User: The target is a DUF2200 domain-containing protein from Prevotellaceae: MNVFEMKFAKVFPMLIAKAERKGRTREEVYELTEWLTGYSSDELDHLLNSDTTYGEFFDRAPRMNPARMNVKGRICGVRIEEIEDPKMRDMRVLDKLVDELAKGKPVEKILNL

The starting minibinder is: SSERLRRLQEYLEELLKLLDKLKEMKANTKDGKKAARIERQIEITEDAIFKAMYEIAEAMAQQ

The predicted pose of the binder on its target:
Amino acid sequence: MNVFEMKFAKVFPMLIAKAERKGRTREEVYELTEWLTGYSSDELDHLLNSDTTYGEFFDRAPRMNPARMNVKGRICGVRIEEIEDPKMRDMRVLDKLVDELAKGKPVEKILNL
Amino acid sequence: SSERLRRLQEYLEELLKLLDKLKEMKANTKDGKKAARIERQIEITEDAIFKAMYEIAEAMAQQ
């Protein structure tokens, strides 16, 4: 199975669970995701009740935040800034944001607000 | 390689099936100690799923 063919409704709950296991909240994961993609919380809830694939989630994003290009560093041994494929990079950016949240960073610091 | 990518994809499919089974088992469990053990298995399985997803994405970028 191609990773982008997985359903959003399968992947996104696992991201939420990763954060919640470390005492963070579903709302904080939504905030990071809304910042990255331009989806509203209602749109994310709708996607969770749909057959939308993880690839379609990124393709249909209302507005990928240009500031995401400032997200740097490693996730699972891979430097995000070195990823050439834009969709793979965007997926790894979301993973990085949630990983930083799970490690205890405040949302404001993760997003450099 | 194509063979490594195929094996990773099969492994991911197996992990997703295991995750579904573990979640069903947890929903049907009333014993707190058993539920906690199943939850640890769910966490381990979800971590393995993320690792497999990253490895698949990396293998695809190399093709």
């Amino acid at each position: 199975m191609n990773v982008f063919e997985m359903k959003f409704a399968k992947v996104f709950p696992m991201l939420i669970a990763k954060a919640e296991r470390k005492g963070r909240t579903r709302e904080e994961v939504y905030e990071l995701t809304e910042w990255l993609t331009g989806y509203s919380s209602d749109e994310l809830d709708h996607l969770l009740n749909s057959d939308t694939t993880y690839g379609e989630f990124f393709d249909r994003a209302p507005r990928m935040n240009p500031a995401r290009m400032n997200v740097k560093g490693r996730i699972c041994g891979v430097r995000i800034e070195e990823i050439e494929d834009p969709k793979m990079r965007d997926m790894r950016v979301l993973d990085k944001l949630v990983d930083e949240l799970a490690k205890g960073k405040p949302v404001e610091k993760i997003l450099n607000l | 390689s194509s063979e490594r990518l195929r094996r990773l994809q099969e492994y991911l499919e197996e992990l997703l099936k295991l995750l579904d089974k573990l979640k069903e088992m947890k929903a049907n469990t009333k014993d707190g100690k058993k539920a906690a053990r199943i939850e640890r298995q769910i966490e381990i399985t979800e971590d393995a799923i993320f690792k497999a997803m990253y490895e698949i994405a990396e293998a695809m970028a190399q093709q």

Where do they meet?

Expert: Binder helix 1 lies against target Met1, Met6 and Lys10. Helix 2 runs from target Arg21, across a hydrophobic patch around Met14 and Val3, to Met88, Arg92 and Asp95. All structures and outcomes here are a model's predictions, plausible but unmeasured.

User: Is p.Gln9Trp/p.Ala57Trp predicted to improve binding?

Expert: No, it is a regression. Binder Trp57 reaches target Val3, Phe4, Met88 and Met91, and Trp9 spreads over the target's first three residues, but binder Glu13 and Leu16 lose target Met1. Either bulky ring could be responsible.

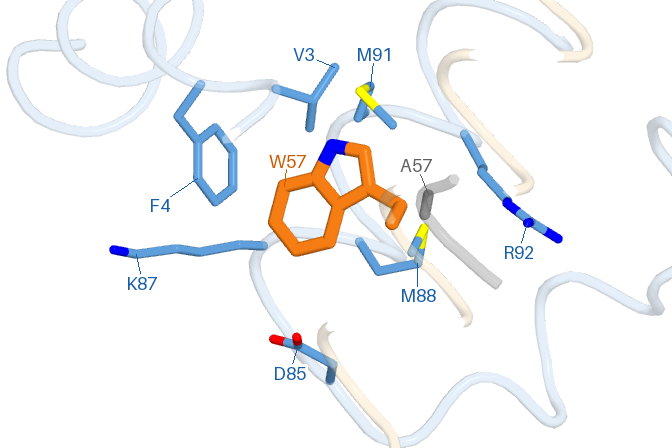
Substitution p.Ala57Trp, old side chain gray and new orange, with target Val3, Phe4, Met88 and Met91 in blue. These views use one predicted model apiece and draw its polar contacts as dashes; the discussion ignores those that don't recur across predictions.

User: Would p.Gln9Thr/p.Glu13Lys/p.Glu43Asp/p.Glu58Tyr make the modelled complex more or less stable?

Expert: Much less stable. Binder Asp43 gains a salt bridge to target Arg21 and Tyr58 meets target Val78, but position 13 loses its hydrogen bond to the target Met1 backbone. No single substitution can be blamed.

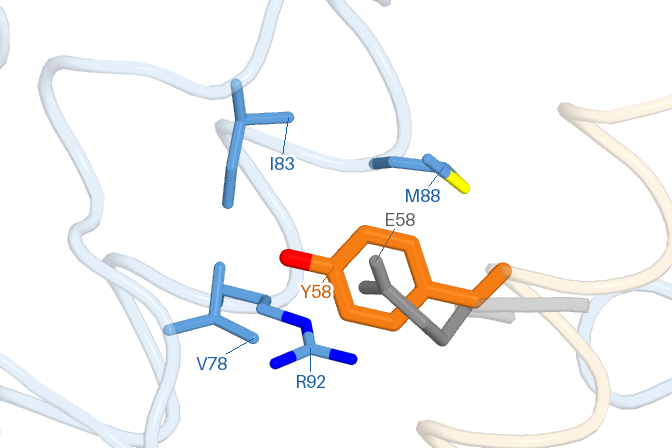
Substitution p.Glu58Tyr with target Val78 and Arg92.

User: Label p.Tyr54Phe as a gain, loss or neutral for predicted binding.

Expert: Loss. The ring still rests on target Cys76, Arg92 and Asp95, and adds Ile75, but without a hydroxyl it cannot hydrogen-bond to Asp95. That bond probably matters.

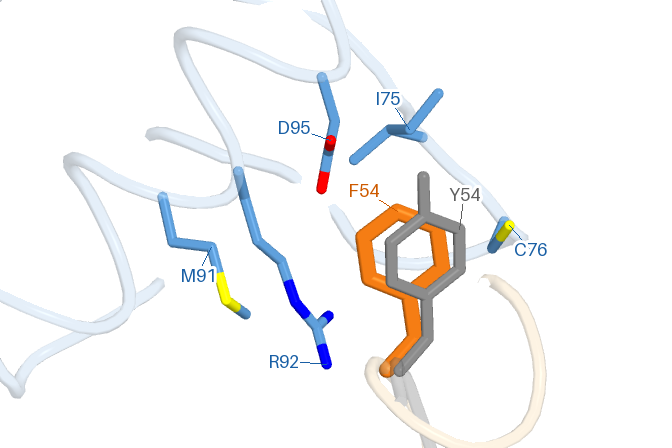
Substitution p.Tyr54Phe with target Ile75, Cys76, Arg92 and Asp95.

User: For predicted binding, is p.Glu43Tyr/p.Met53Trp/p.Ala57Phe/p.Glu58Tyr an upgrade or a downgrade?

Expert: A large downgrade. Binder Trp53 hydrogen-bonds to target Asp95 and Phe57 reaches the target loop around Cys76, but the binder shifts, and its Glu13 and Leu16 leave target Met1. Four new aromatics may be too bulky for the original fit.

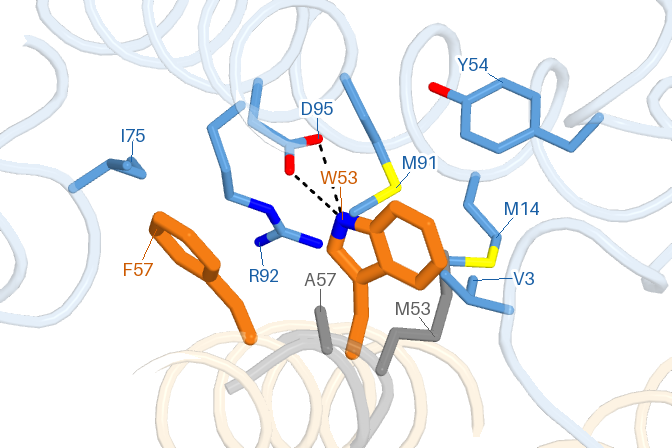
Substitutions p.Met53Trp/p.Ala57Phe with target Val3, Met14, Ile75 and Asp95.

User: Does p.Ala57Leu improve predicted binding?

Expert: Yes, an improvement, and it becomes the working design. Alanine only grazes the target, whereas leucine nestles against target Val3, Phe4, Met88 and Met91. Binder Met53 also gains target Met91. Filling this hydrophobic hollow apparently outweighs a lost backbone hydrogen bond between binder Tyr54 and target Arg92.

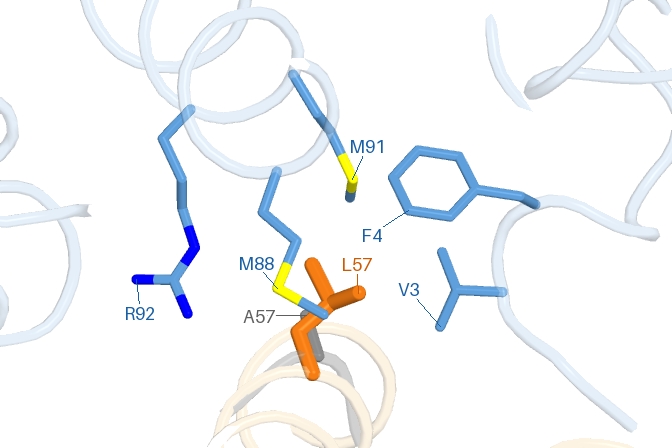
Substitution p.Ala57Leu with target Val3, Phe4, Met88 and Met91.

User: With p.Leu18Met/p.Ala35Ser/p.Leu57Ala/p.Ala61Gln, is the complex expected to be more or less stable?

Expert: Less stable. Binder Ala57 keeps only target Met88, positions 18 and 35 have no lasting target contact, and Gln61 merely brushes the surface. Emptying the hollow is the likeliest cause.

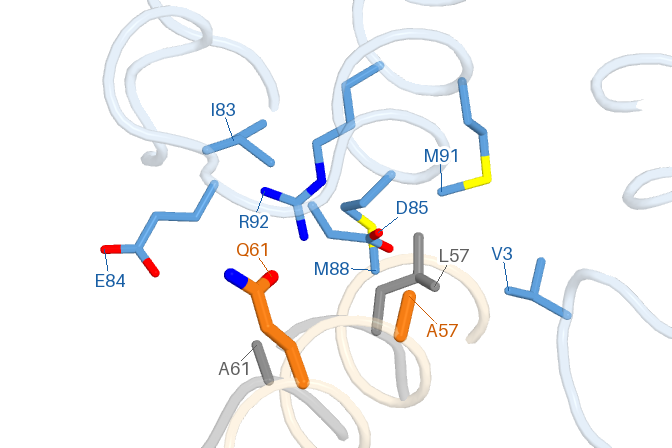
Substitutions p.Leu57Ala/p.Ala61Gln with target Val3, Ile83, Met88 and Met91.

User: Is p.Lys23Gln/p.Met60Gln a predicted gain, loss or neutral?

Expert: A gain, and both join the working design. Binder Gln60 gives up methionine's packing against target Asn2 and Met88, position 23 stays off the interface, and binder Tyr54 picks up target Met91. These contacts do not readily explain the gain.

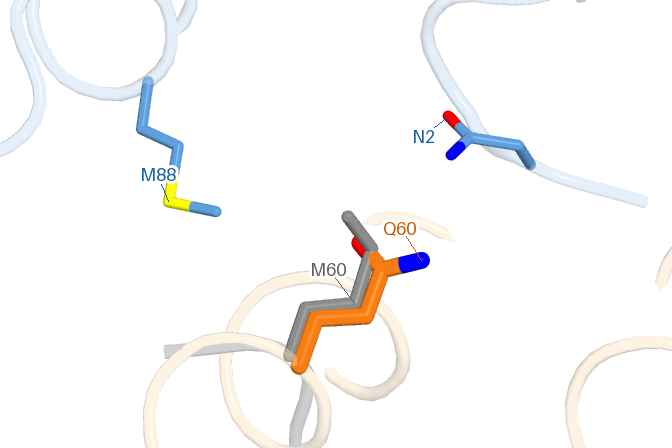
Substitution p.Met60Gln with target Asn2 and Met88.

User: Is p.Glu46Leu/p.Asp47Gln/p.Tyr54Phe/p.Leu57Ala an upgrade or a downgrade in computed binding?

Expert: A large downgrade. Binder Leu46 trades a salt bridge with target Arg21 for packing against target Ala17 and Lys18. The bond to target Asp95 and most packing at binder position 57 also vanish, both features that earlier single substitutions support.

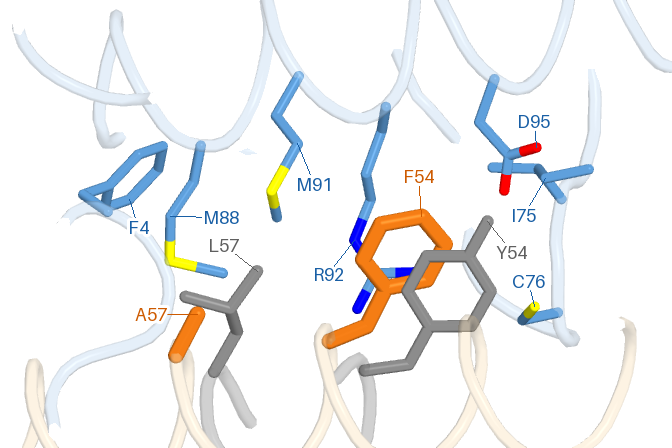
Substitutions p.Tyr54Phe/p.Leu57Ala with target Phe4, Met88, Met91 and Asp95.

User: Does p.Leu12Val/p.Leu16Ile/p.Phe50Val/p.Tyr54Phe improve modelled binding?

Expert: No, a severe regression, and the binder cannot be placed reliably. In the working design, both leucines touch target Met6, and Phe50 covers target Met14, Leu15 and Lys18. Reshaping that surface while removing the binder's Tyr54 hydroxyl may weaken too many anchors at once.

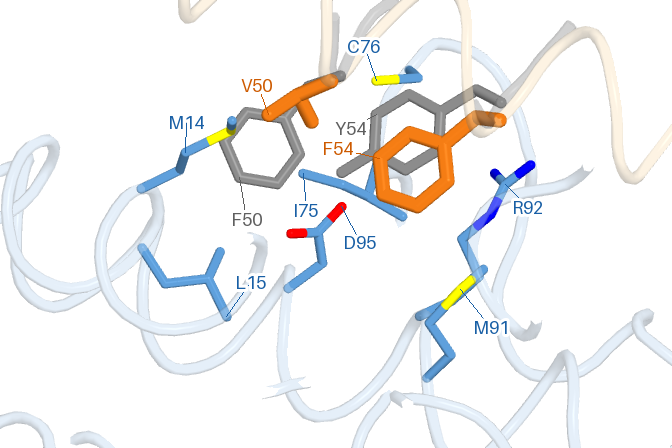
Substitutions p.Phe50Val/p.Tyr54Phe with target Met14, Leu15 and Asp95.

User: Would p.Glu39Asp make the predicted complex more or less stable?

Expert: About equally stable, so it is not kept. The shorter acid loses its salt bridge to target Arg21, perhaps cheaply because binder Glu46 also pairs with that arginine.

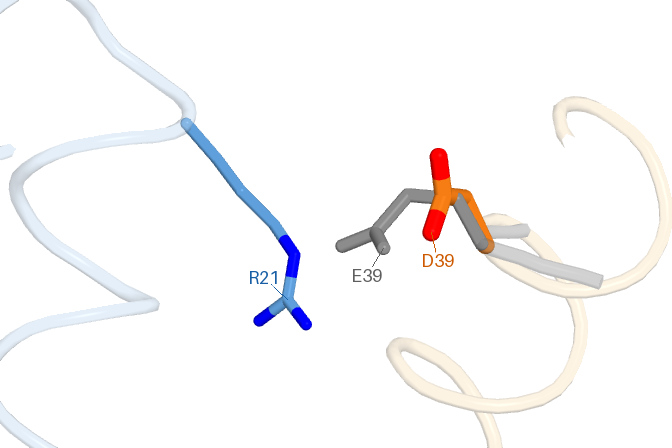
Substitution p.Glu39Asp with target Arg21.

User: Label p.Ile56Val/p.Leu57Ala/p.Gln60Glu/p.Ala61Met as a gain, loss or neutral for expected binding.

Expert: Loss. Binder Val56 still touches target Val3, while Glu60 and Met61 make only glancing contact. Ala57 again lets go of target Val3, Phe4 and Met91, probably the main cost.

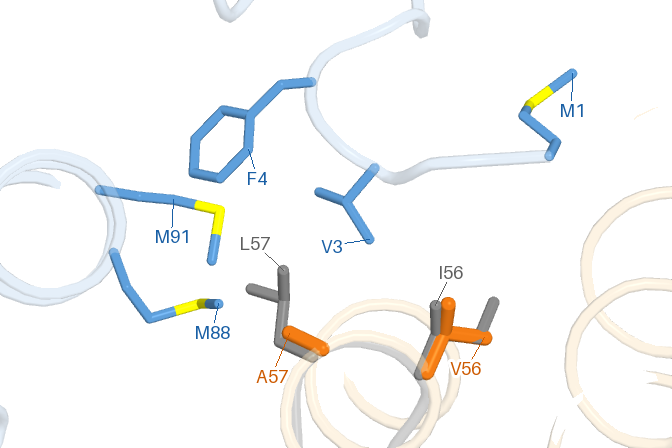
Substitutions p.Ile56Val/p.Leu57Ala with target Val3, Phe4, Met88 and Met91.

User: Is p.Leu12Met/p.Asp20Glu/p.Glu39Ala/p.Phe50Tyr a predicted upgrade or downgrade?

Expert: A large downgrade. Binder positions 20 and 39 lose their salt bridges to target Lys10 and Arg21, respectively. Tyr50 keeps only target Leu15, and binder Leu16 loses target Met1 and Lys10. The damage spans both helices, with no isolated cause.

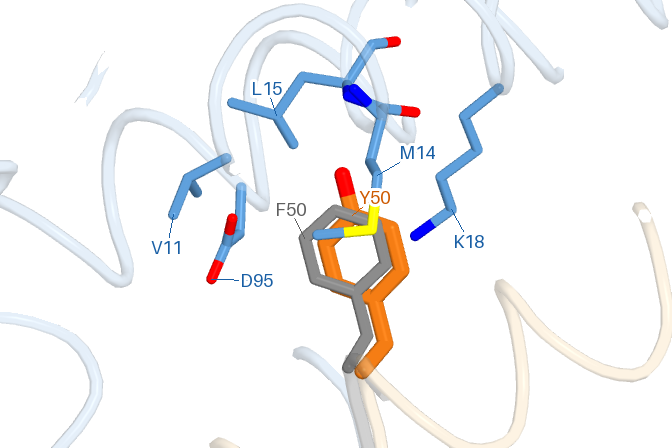
Substitution p.Phe50Tyr with target Met14, Leu15 and Lys18.

User: Is p.Glu10Arg/p.Phe50Arg/p.Ile56Val/p.Gln60Glu expected to improve binding?

Expert: No; predicted binding is neither better nor worse, and the working design stands. Binder Arg50 gives up phenylalanine's hydrophobic packing and puts a positive charge near target Lys18. That looks unfavorable, and although binder Leu19 gains target Met14, the contacts leave this tolerance largely unexplained.

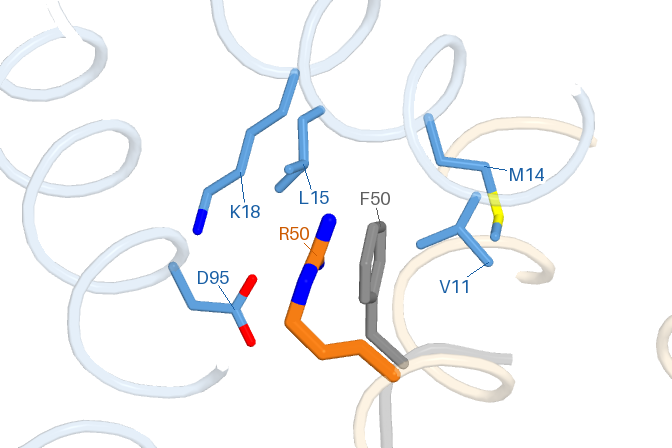
Substitution p.Phe50Arg with target Met14, Leu15 and Lys18.

User: With p.Glu13Met/p.Ile42Asp, is the modelled complex more or less stable?

Expert: Much less stable. Binder Met13 still touches target Met1, and position 42 still skims target Arg21. Elsewhere, binder Gln9 and Leu16 lose packing against target Met1, and Phe50 loses target Lys18. Aspartate is a poor helix former and might unsettle helix 2, though this trial does not isolate it.

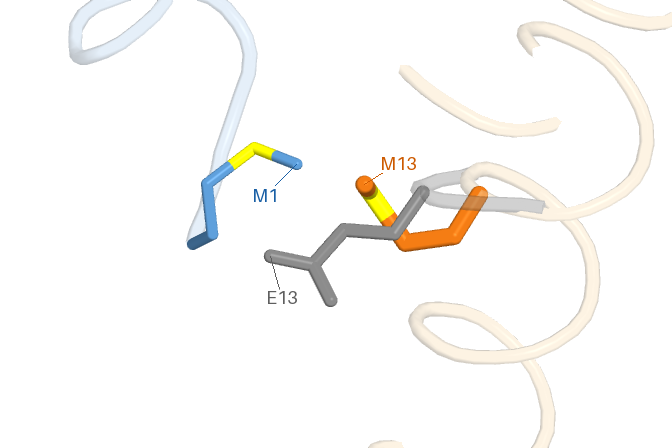
Substitution p.Glu13Met with target Met1.

User: Is p.Lys34Arg/p.Ala52Gly a gain, loss or neutral for computed binding?

Expert: Neutral, and neither is kept. Neither position engages the target steadily, before or after.

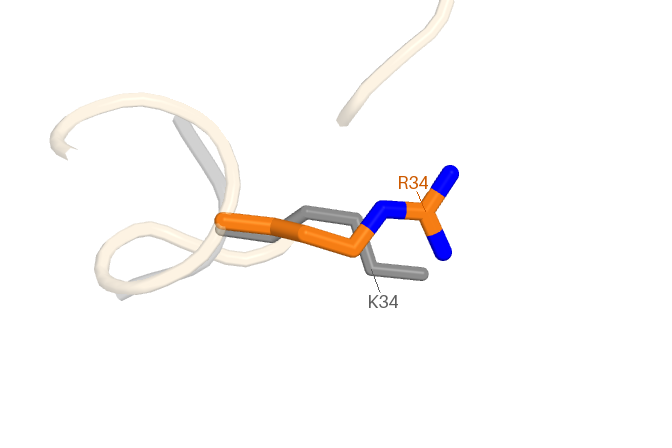
Substitution p.Lys34Arg, with no target residue near enough to draw.

User: For predicted binding, is p.Gln9Val/p.Ile49Ala an upgrade or a downgrade?

Expert: A large downgrade. Binder Val9 retains target Met1, but Ala49 scarcely reaches target Met14, which isoleucine covers. Binder Leu16 and Met53 also lose target Met1 and Met91, respectively. Reduced hydrophobic burial is a plausible cause, and either substitution could contribute.

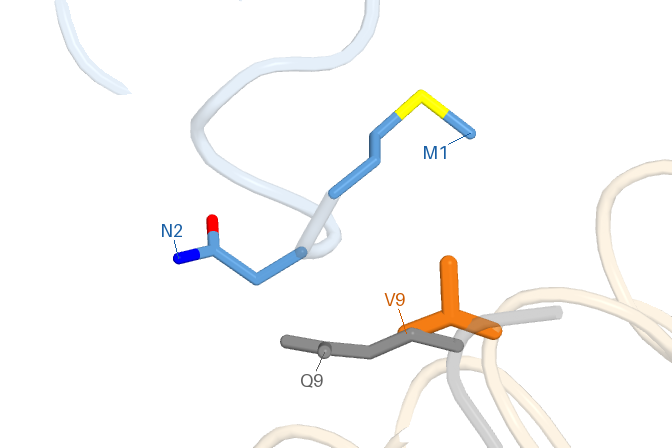
Substitution p.Gln9Val with target Met1 and Asn2.

User: Does p.Glu10Arg alone improve predicted binding?

Expert: No; it is neither better nor worse, and is not adopted. Binder position 10 has no persistent partner on the target with either charge.

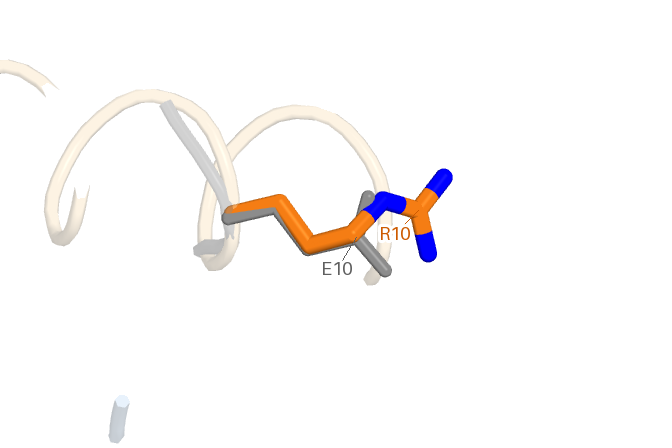
Substitution p.Glu10Arg, with no target residue near enough to draw.

User: Would p.Ser2Leu/p.Ile38Leu/p.Ile56Val/p.Glu58Asp make the computed complex more or less stable?

Expert: More stable, and all four enter the working design. Binder Asp58 keeps the salt bridge to target Arg92, Val56 keeps target Val3, and positions 2 and 38 stay off the interface. Binder Phe50 gains target Val11 and Tyr54 gains target Ile75, while Leu57 loses target Met88. The shorter side chains may let helix 2 settle better, but the credit cannot be divided.

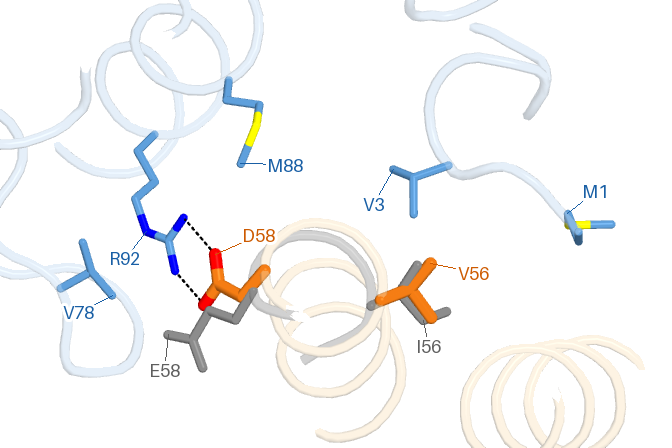
Substitutions p.Ile56Val/p.Glu58Asp with target Val3, Met88 and Arg92.

User: Label p.Glu13Tyr as a gain, loss or neutral for predicted binding.

Expert: Neutral, so glutamate stays. Tyrosine loses the hydrogen bond to the target Met1 backbone and most of the packing there, suggesting that these contacts are dispensable.

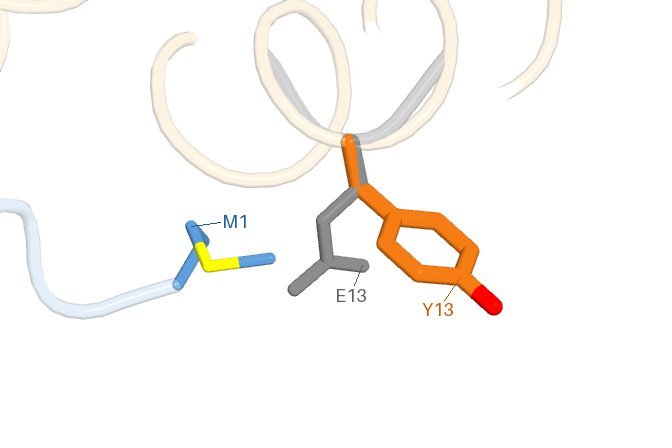
Substitution p.Glu13Tyr with target Met1.

User: Which design is best overall?

Expert: The one carrying p.Ser2Leu/p.Lys23Gln/p.Ile38Leu/p.Ile56Val/p.Ala57Leu/p.Glu58Asp/p.Met60Gln, which has a confidently modelled interface and is predicted to bind far better than the start: SLERLRRLQEYLEELLKLLDKLQEMKANTKDGKKAARLERQIEITEDAIFKAMYEVLDAQAQQ

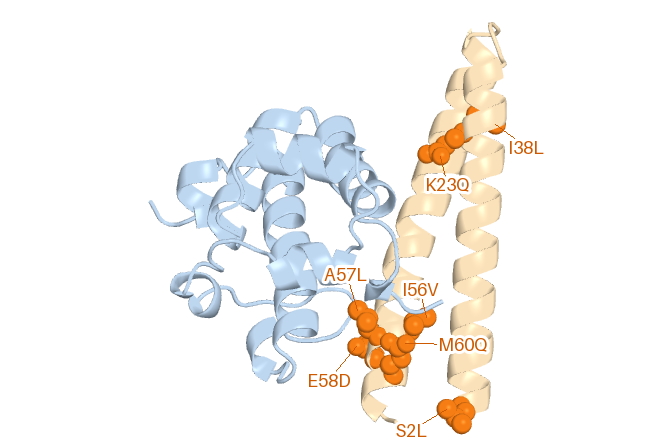
The final complex, target pale blue and binder pale orange, with side chains that differ from the start as orange spheres.

User: What does this target want from a binder?

Expert: The predictions most clearly favor leucine at binder position 57, filling the hollow by target Val3, Phe4 and Met91, and tyrosine at 54, hydrogen-bonding to target Asp95. Less directly, they favor hydrophobic binder Leu16, Ile49 and Met53 over the target's methionine-rich patch, bordered by binder acids at 20, 46 and 58 facing target Lys10, Arg21 and Arg92.

Binder Phe50 packs broadly but may not be essential: arginine is tolerated in one combination, while valine and tyrosine appear in large losses. Binder positions 10, 13 and 39 each tolerate the lone substitution tried.

The predictions argue against alanine at 57 and phenylalanine at 54. With less certainty about individual causes, they also disfavor adding several aromatics together, trimming the side chains over target Met14, and combinations that pull binder Leu16 away from target Met1.